# A minibinder against a DUF1878 protein

The target is a DUF1878 domain-containing protein from Oscillospiraceae, possibly one domain of a longer chain. Its site spans several helices and adjoining loops, mixing many acidic side chains with basic and nonpolar ones. All structures and binding effects here are computed predictions, with no experimental measurement behind them.

Target sequence: MKRTFDTLEERLDYIEFRETLLYAKSPVDRVLFENELTEPEYKAIMDVMEDCRQKLANGENISNTSFEQAVYAVIPDDRHDYHMCEALAEAFAEEQRWEEVFPALYGDMAKYGG

Starting binder: SRRERNRRNFVEHMNLAARILRVQDREGIEFDPDNPEFREAVAILRELTARDPEAVQENKALRREFFRAYDLLERKAGPFSELLRLALR

In silico complex, binder last:
Amino acid sequence: MKRTFDTLEERLDYIEFRETLLYAKSPVDRVLFENELTEPEYKAIMDVMEDCRQKLANGENISNTSFEQAVYAVIPDDRHDYHMCEALAEAFAEEQRWEEVFPALYGDMAKYGG
Amino acid sequence: SRRERNRRNFVEHMNLAARILRVQDREGIEFDPDNPEFREAVAILRELTARDPEAVQENKALRREFFRAYDLLERKAGPFSELLRLALR
């Protein structure tokens, strides 16, 4: 539903960000738009994705539970939705960005979707 | 197909990166010149976007290098959001 902001400037920034999402229409853009995520939240989520990639490169295991909690930590409490987290990781993989993360987190459920 | 969609998505990102670099040159907007990671990322994007996007798409190592550079700038470089808005105008 509608996001609220403390200042007009923040609201305008959010609207401009949504405008870029509608223009590009990448898989990630659609998930961001549909879940009403802000640009600062998107950047923070990309940092979560990078952390996952670094852990995998170091031979560490990652779990969907810890990934979901890391995403929840950077968005409002009323936006916590594990379906969104899965959709984000899948959309990044579809764009060939952080593509190893989705199968590592959700591989038993998405082995053919990649 | 999924493979075809994935390829199209990559080519579109390459084209967007090229537009961003052209806007950067036109507007004189620089990423922090004292940050060697940003300088390296820009150099990678300039080199890769000068190539045929389909040829880069066919090479997994080049795709990974492209996105490492692109995603770093998008995550961390302050002017990136402004450049993107201008590139999409």

Each variant is built on and compared with the template, the best design so far. Target residues are labelled as such; all others belong to the binder.

## 1. Arg19 to Phe

Arg19, in helix 1, only grazes target Tyr23. The edit is predicted to impair binding severely. The variant finds no reliable placement on the target, a loss that so faint a contact does not explain.

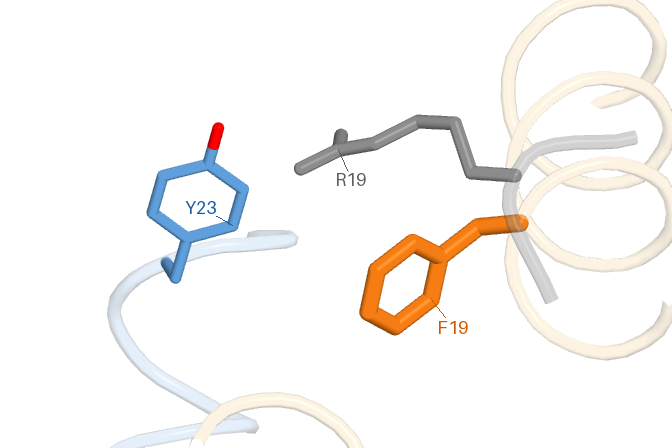
Arg19 to Phe beside target Tyr23, overlaid on the template's pose, with the old side chain gray, the new one orange and target residues blue. Only one of the repeated predictions is pictured each time, with dashes for its possible hydrogen bonds; a bond that most other predictions lack is treated as absent in the text.

## 2. Phe67 to Leu and Arg68 to Ala

In helix 4, Phe67 rests against target Gln96 and Arg97, while Arg68 lies near the like charge of target Arg53. This variant is a far poorer predicted binder. Its docking is uncertain, and either shortened side chain could be responsible.

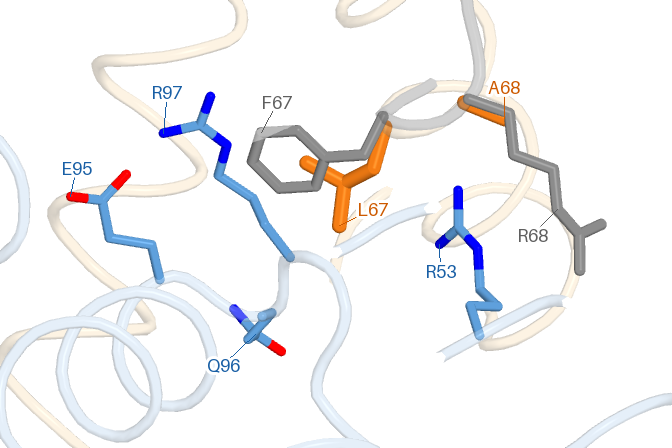
Phe67 to Leu and Arg68 to Ala, overlaid on the template's pose, with target Arg53, Glu95, Gln96 and Arg97.

## 3. Arg19 to Trp and Arg63 to Glu

Arg19 brushes target Tyr23, and Arg63, in helix 4, packs against and hydrogen-bonds to target Gln96. Together the edits are predicted to be strongly deleterious. No dependable pose emerges. Position 19 may tolerate aromatic rings poorly, but the charge reversal could also contribute.

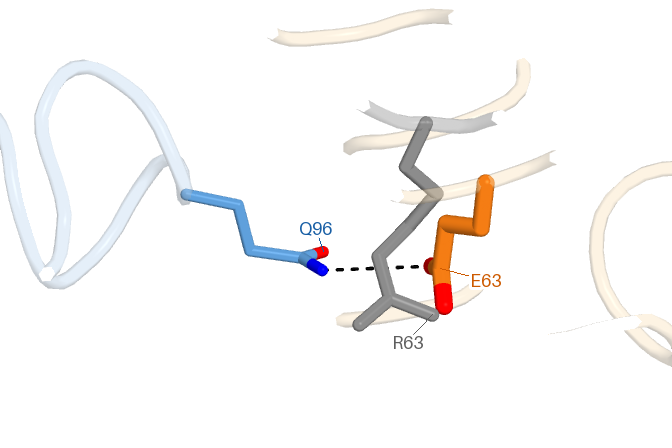
Arg63 to Glu beside target Gln96.

## 4. Arg5 to Tyr

Arg5, in helix 1, forms a salt bridge with target Glu94. The variant scores below the template in predicted binding. Tyrosine leans on target Pro27 instead, and Asn6 and Phe67 each lose a contact with target Gln96. The new packing apparently cannot make up for these losses.

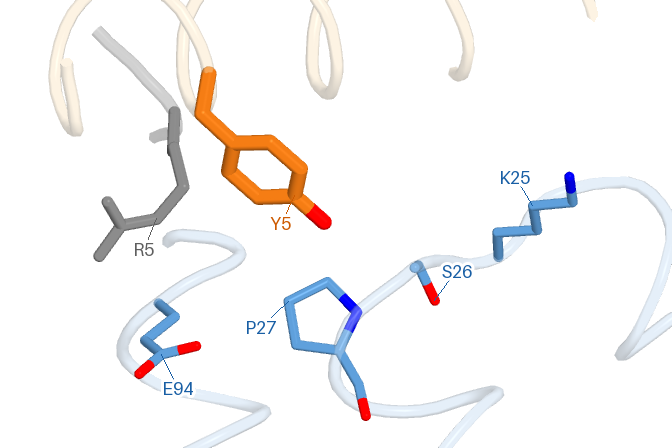
Arg5 to Tyr with target Lys25, Ser26, Pro27 and Glu94.

## 5. His13 to Arg and Leu88 to Arg

His13, in helix 1, hydrogen-bonds to target Glu95; Leu88, in helix 5, lies against target Thr20 and Tyr23. The pair is predicted to be neutral. Arg13 pairs with target Glu95 but approaches the positive target Arg97. Arg88 keeps the target Tyr23 contact and trades target Thr20 for a salt bridge with target Asp29. Gains and costs may cancel.

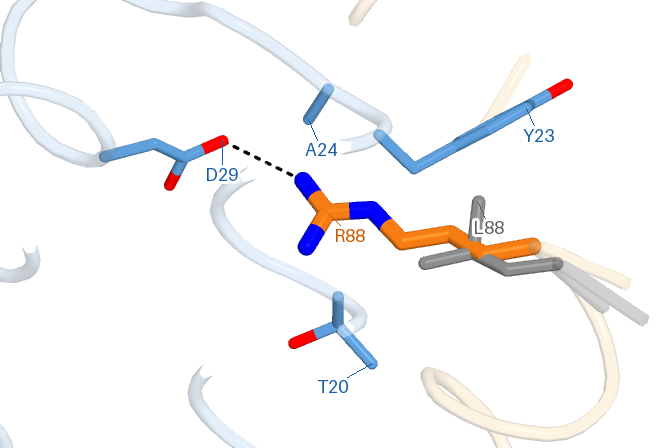
Leu88 to Arg with target Thr20, Tyr23, Ala24 and Asp29.

## 6. Arg75 to Lys

Arg75, in helix 4, packs against target Met46, Glu50 and Trp98 and forms a salt bridge with target Asp47. Lysine is predicted to impair binding greatly. It retains the salt bridge and touches target Lys43 and Met46, but leaves target Glu50 and Trp98. Nearby, Lys76 loses its own bridge to target Asp47. Charge alone seems insufficient: arginine's longer reach and flat guanidinium group probably matter too.

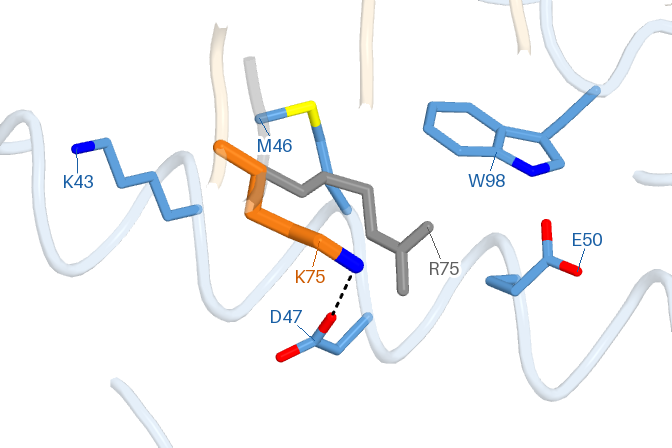
Arg75 to Lys with target Lys43, Met46, Asp47, Glu50 and Trp98.

## 7. Ser81 to Arg

Ser81, in helix 5, hydrogen-bonds to target Glu39 and Lys43. The edit yields a poorer predicted binder. Arginine forms a salt bridge with target Glu39 but gives up target Lys43. A hydroxyl can both donate and accept hydrogen bonds, which may suit these opposite charges better.

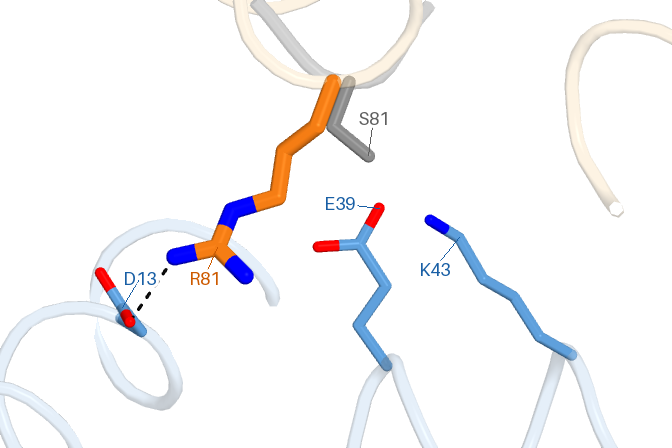
Ser81 to Arg with target Asp13, Glu39 and Lys43.

## 8. Arg68 to Met and Asp71 to Gly

Arg68 sits near target Arg53. One turn along helix 4, Asp71 forms a salt bridge with target Arg97 and touches target Trp98. Predicted binding scores far below the template's. The complex is too uncertain to interpret, and this variant alone cannot separate the edits.

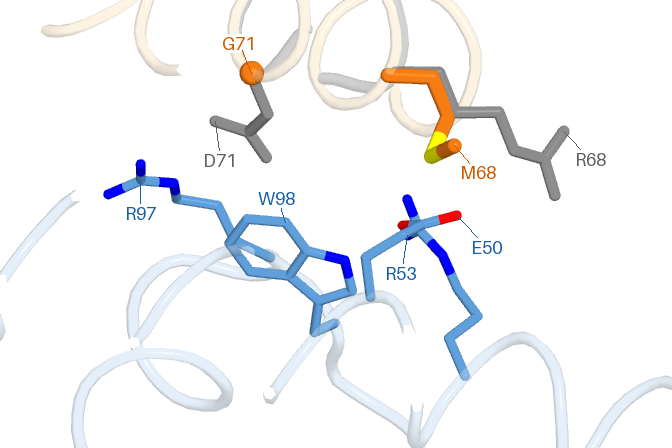
Arg68 to Met and Asp71 to Gly, overlaid on the template's pose, with target Glu50, Arg53, Arg97 and Trp98.

## 9. Asn6 to Asp

Asn6, in helix 1, packs against target Glu94 and Gln96, with a backbone hydrogen bond to the latter. The edit is predicted to be deleterious. Aspartate keeps both contacts with target Gln96 but withdraws from target Glu94, plausibly because the carboxylates repel.

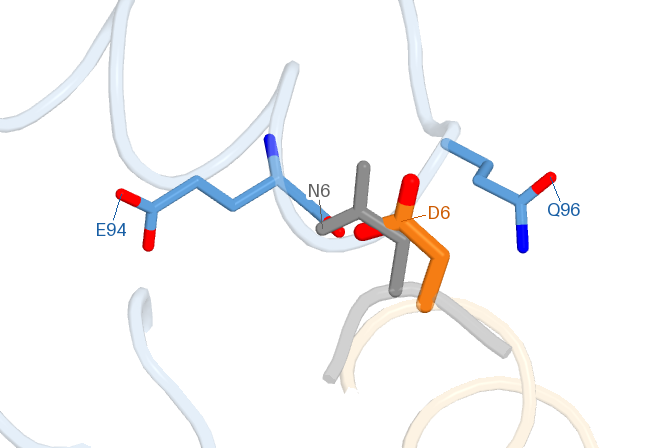
Asn6 to Asp with target Glu94 and Gln96.

## 10. Arg2 to Leu and Leu88 to Lys

Arg2, at the start of helix 1, has no persistent target contact; Leu88 touches target Thr20 and Tyr23. Predicted binding is essentially unchanged. Leu2 grazes target Glu94. Lys88 preserves the packing, hydrogen-bonds to the backbone of target Thr20 and pairs with target Asp29. Losses elsewhere, including Arg64's salt bridge to target Glu100, may offset these additions.

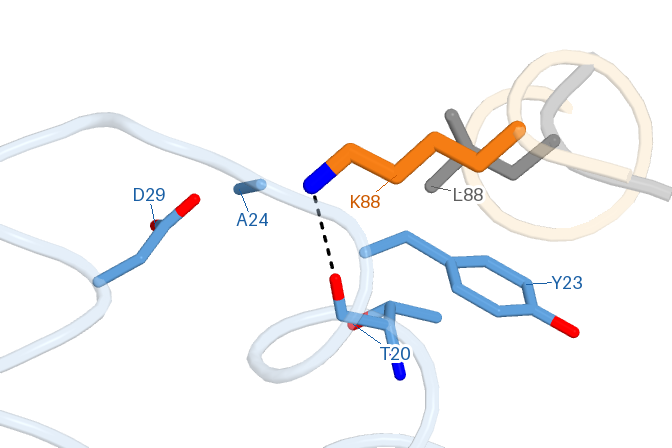
Leu88 to Lys with target Thr20, Tyr23, Ala24 and Asp29.

## 11. Asp71 to Gly

Asp71, the partner of target Arg97 and Trp98, now changes alone. The edit is predicted to be neutral. Glycine makes no lasting contact, so the salt bridge appears dispensable. Variant 8's decline therefore points to Arg68 to Met, alone or in combination, although removing a like charge would ordinarily be expected to help.

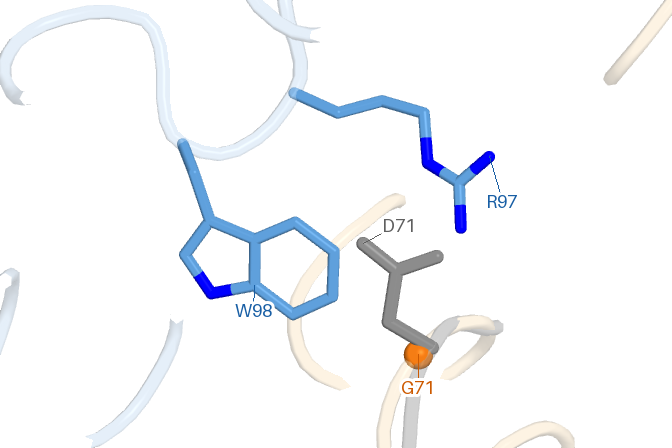
Asp71 to Gly with target Arg97 and Trp98.

## 12. Arg2 to Thr

Arg2 has no regular partner on the target. The variant scores about level with the template in predicted binding. Threonine finds no partner either and, despite some contact shifts elsewhere, the position seems peripheral.

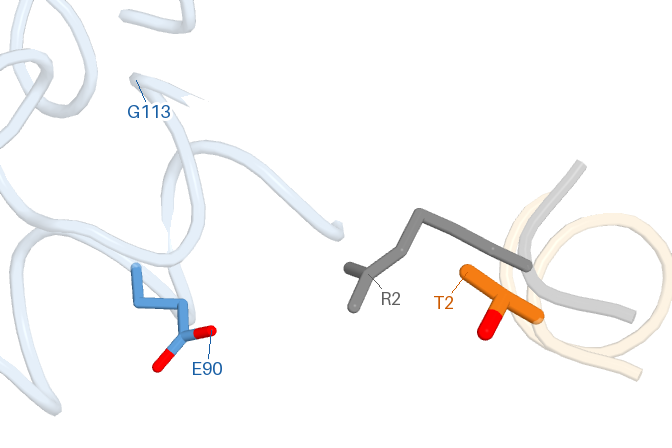
Arg2 to Thr with target Glu90 and Gly113.

## 13. Glu74 to Gly

Glu74, in helix 4, packs against target Tyr42 and Met46, hydrogen-bonds to that tyrosine and forms a salt bridge with target Arg97. Its removal is predicted to leave binding about the same. Glycine makes only a backbone hydrogen bond to target Lys43. The contacts do not explain this tolerance; a well-connected side chain need not be essential.

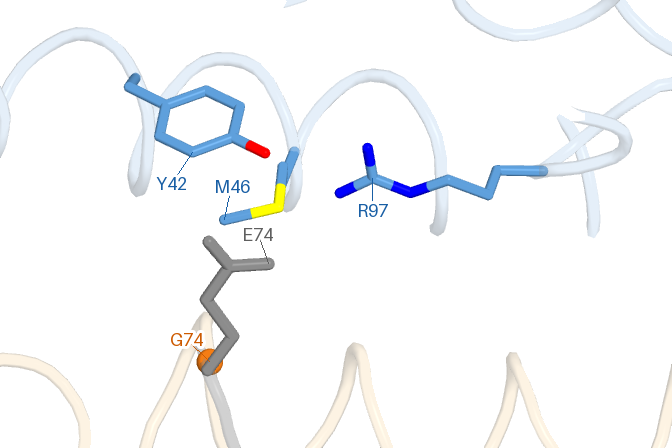
Glu74 to Gly with target Tyr42, Met46 and Arg97.

## 14. Arg75 to Glu

Arg75 pairs with target Asp47 and lies against target Met46, Glu50 and Trp98. Reversing its charge gives a much poorer predicted binder. No credible pose remains. Glutamate would face two target acids and, like lysine, lacks the guanidinium group this spot seems to favor.

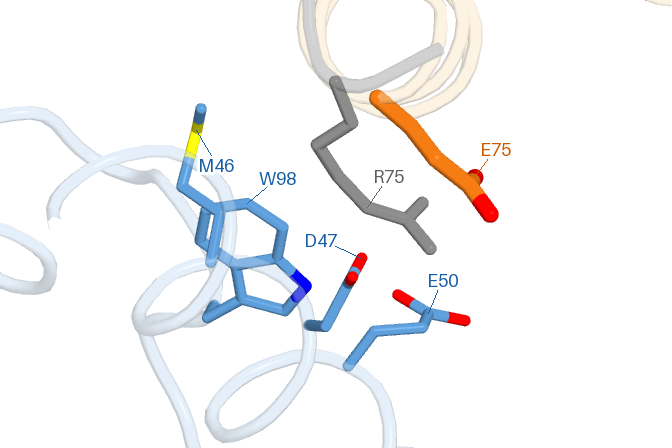
Arg75 to Glu, overlaid on the template's pose, with target Met46, Asp47, Glu50 and Trp98.

## 15. Ser81 to Asp

Ser81 links target Glu39 and Lys43 through hydrogen bonds. Aspartate is predicted to impair binding. It pairs with target Lys43 but crowds the like charge of target Glu39, and Glu74 loses its hydrogen bond to target Tyr42. This mirrors variant 7: either charge seems to satisfy only one neighbor.

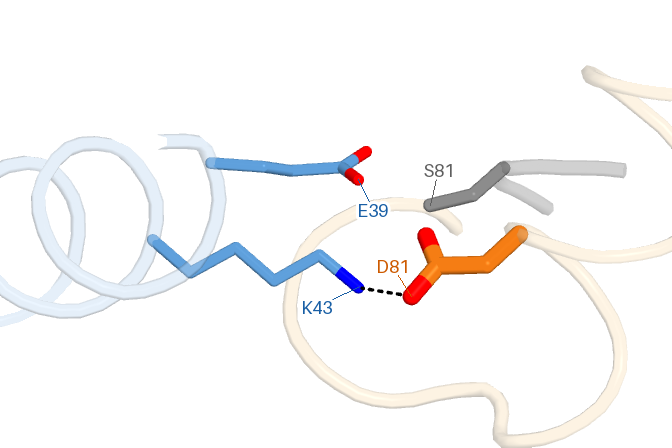
Ser81 to Asp with target Glu39 and Lys43.

## 16. Asp71 to Met and Ser81 to Asn

Asp71 contacts target Arg97 and Trp98, and Ser81 bonds to target Glu39 and Lys43. The combination is predicted to be highly deleterious. The binder has no well-defined placement. Added bulk at either position could be the cause, since losing Asp71's charge is tolerated in variant 11.

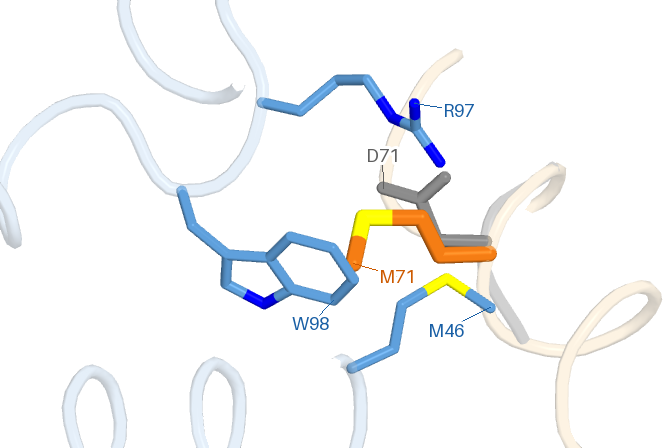
Asp71 to Met, overlaid on the template's pose, with target Met46, Arg97 and Trp98.

## 17. Asp71 to Asn

Asp71 forms a salt bridge with target Arg97 beside the ring of target Trp98. The edit is predicted to improve binding, and the variant becomes the template. Asparagine hydrogen-bonds to target Arg97 and still touches target Trp98. Asn9 gains a hydrogen bond to the backbone of target Glu94, and Glu74 a backbone hydrogen bond to target Lys43. The amide may preserve a fit that glycine lacks while avoiding the cost of shielding a charge from water.

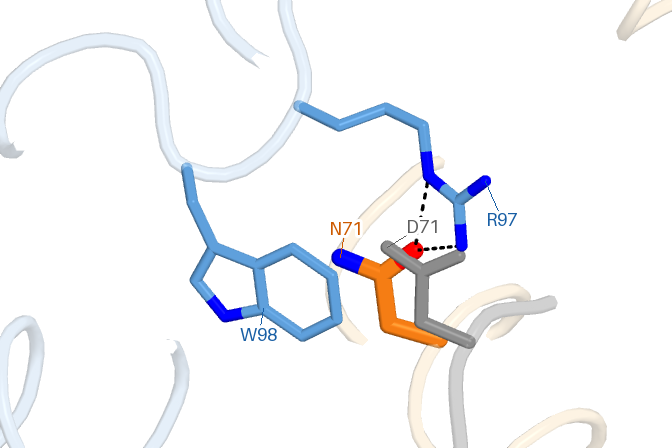
Asp71 to Asn with target Arg97 and Trp98.

## 18. Asn6 to Gln and Glu12 to Arg

In helix 1, Asn6 packs against target Glu94 and Gln96 and makes a backbone hydrogen bond to the latter; Glu12 has no stable target contact. This variant is a better predicted binder and becomes the template. Gln6 keeps the packing without the hydrogen bond, while Arg12 skims target Ala24, Lys25 and Ser26. Arg5 regains its salt bridge to target Glu94, though Asn9 and Arg63 each lose a hydrogen bond. A more positive helix may suit this acidic target, but neither edit can be credited alone.

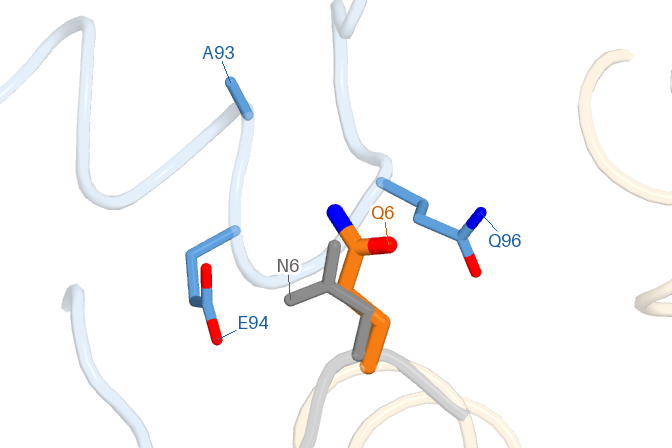
Asn6 to Gln with target Ala93, Glu94 and Gln96.

## The resulting design

Variant 18 is the best overall, carrying Asn6 to Gln, Glu12 to Arg and Asp71 to Asn. It scores far above the starting design in predicted binding, and its interface is modelled with confidence.

Final binder: SRRERQRRNFVRHMNLAARILRVQDREGIEFDPDNPEFREAVAILRELTARDPEAVQENKALRREFFRAYNLLERKAGPFSELLRLALR

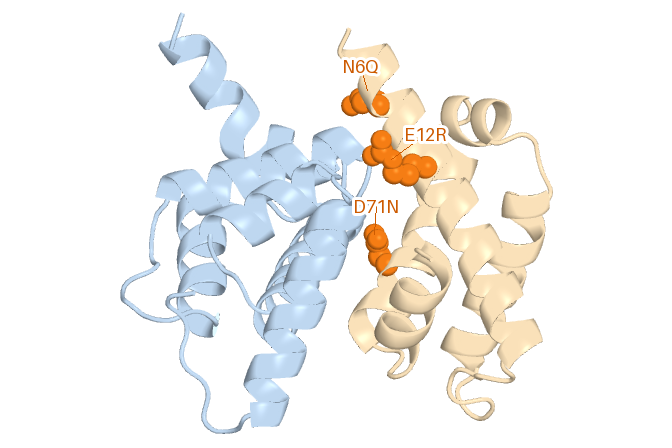
The final complex, with the target pale blue, the binder pale orange and side chains that differ from the start as orange spheres.

## What the predictions favor

Helix 4 carries the center of the interface. The clearest preference is for arginine at 75, against target Met46, Asp47, Glu50 and Trp98; even lysine is a poor substitute. Beside target Arg97 and Trp98, position 71 favors a small neutral amide. Phe67 and Arg68 are prudent to keep, although they are only tested in paired edits.

On the flanks, the predictions favor arginine at 5 and a neutral amide at 6 near target Glu94, with Gln6 and Arg12 supported as a pair. Serine at 81 suits the opposite charges of target Glu39 and Lys43. Positions 2 and 74 appear tolerant, as do 13 and 88 in the combinations tried.

The predictions argue against aromatic rings at 5 and 19, an acid at 6 or 75, and either charge at 81. On this surface, a new salt bridge is not enough to favor an edit; the side chain's shape and its other neighbors appear to matter as well.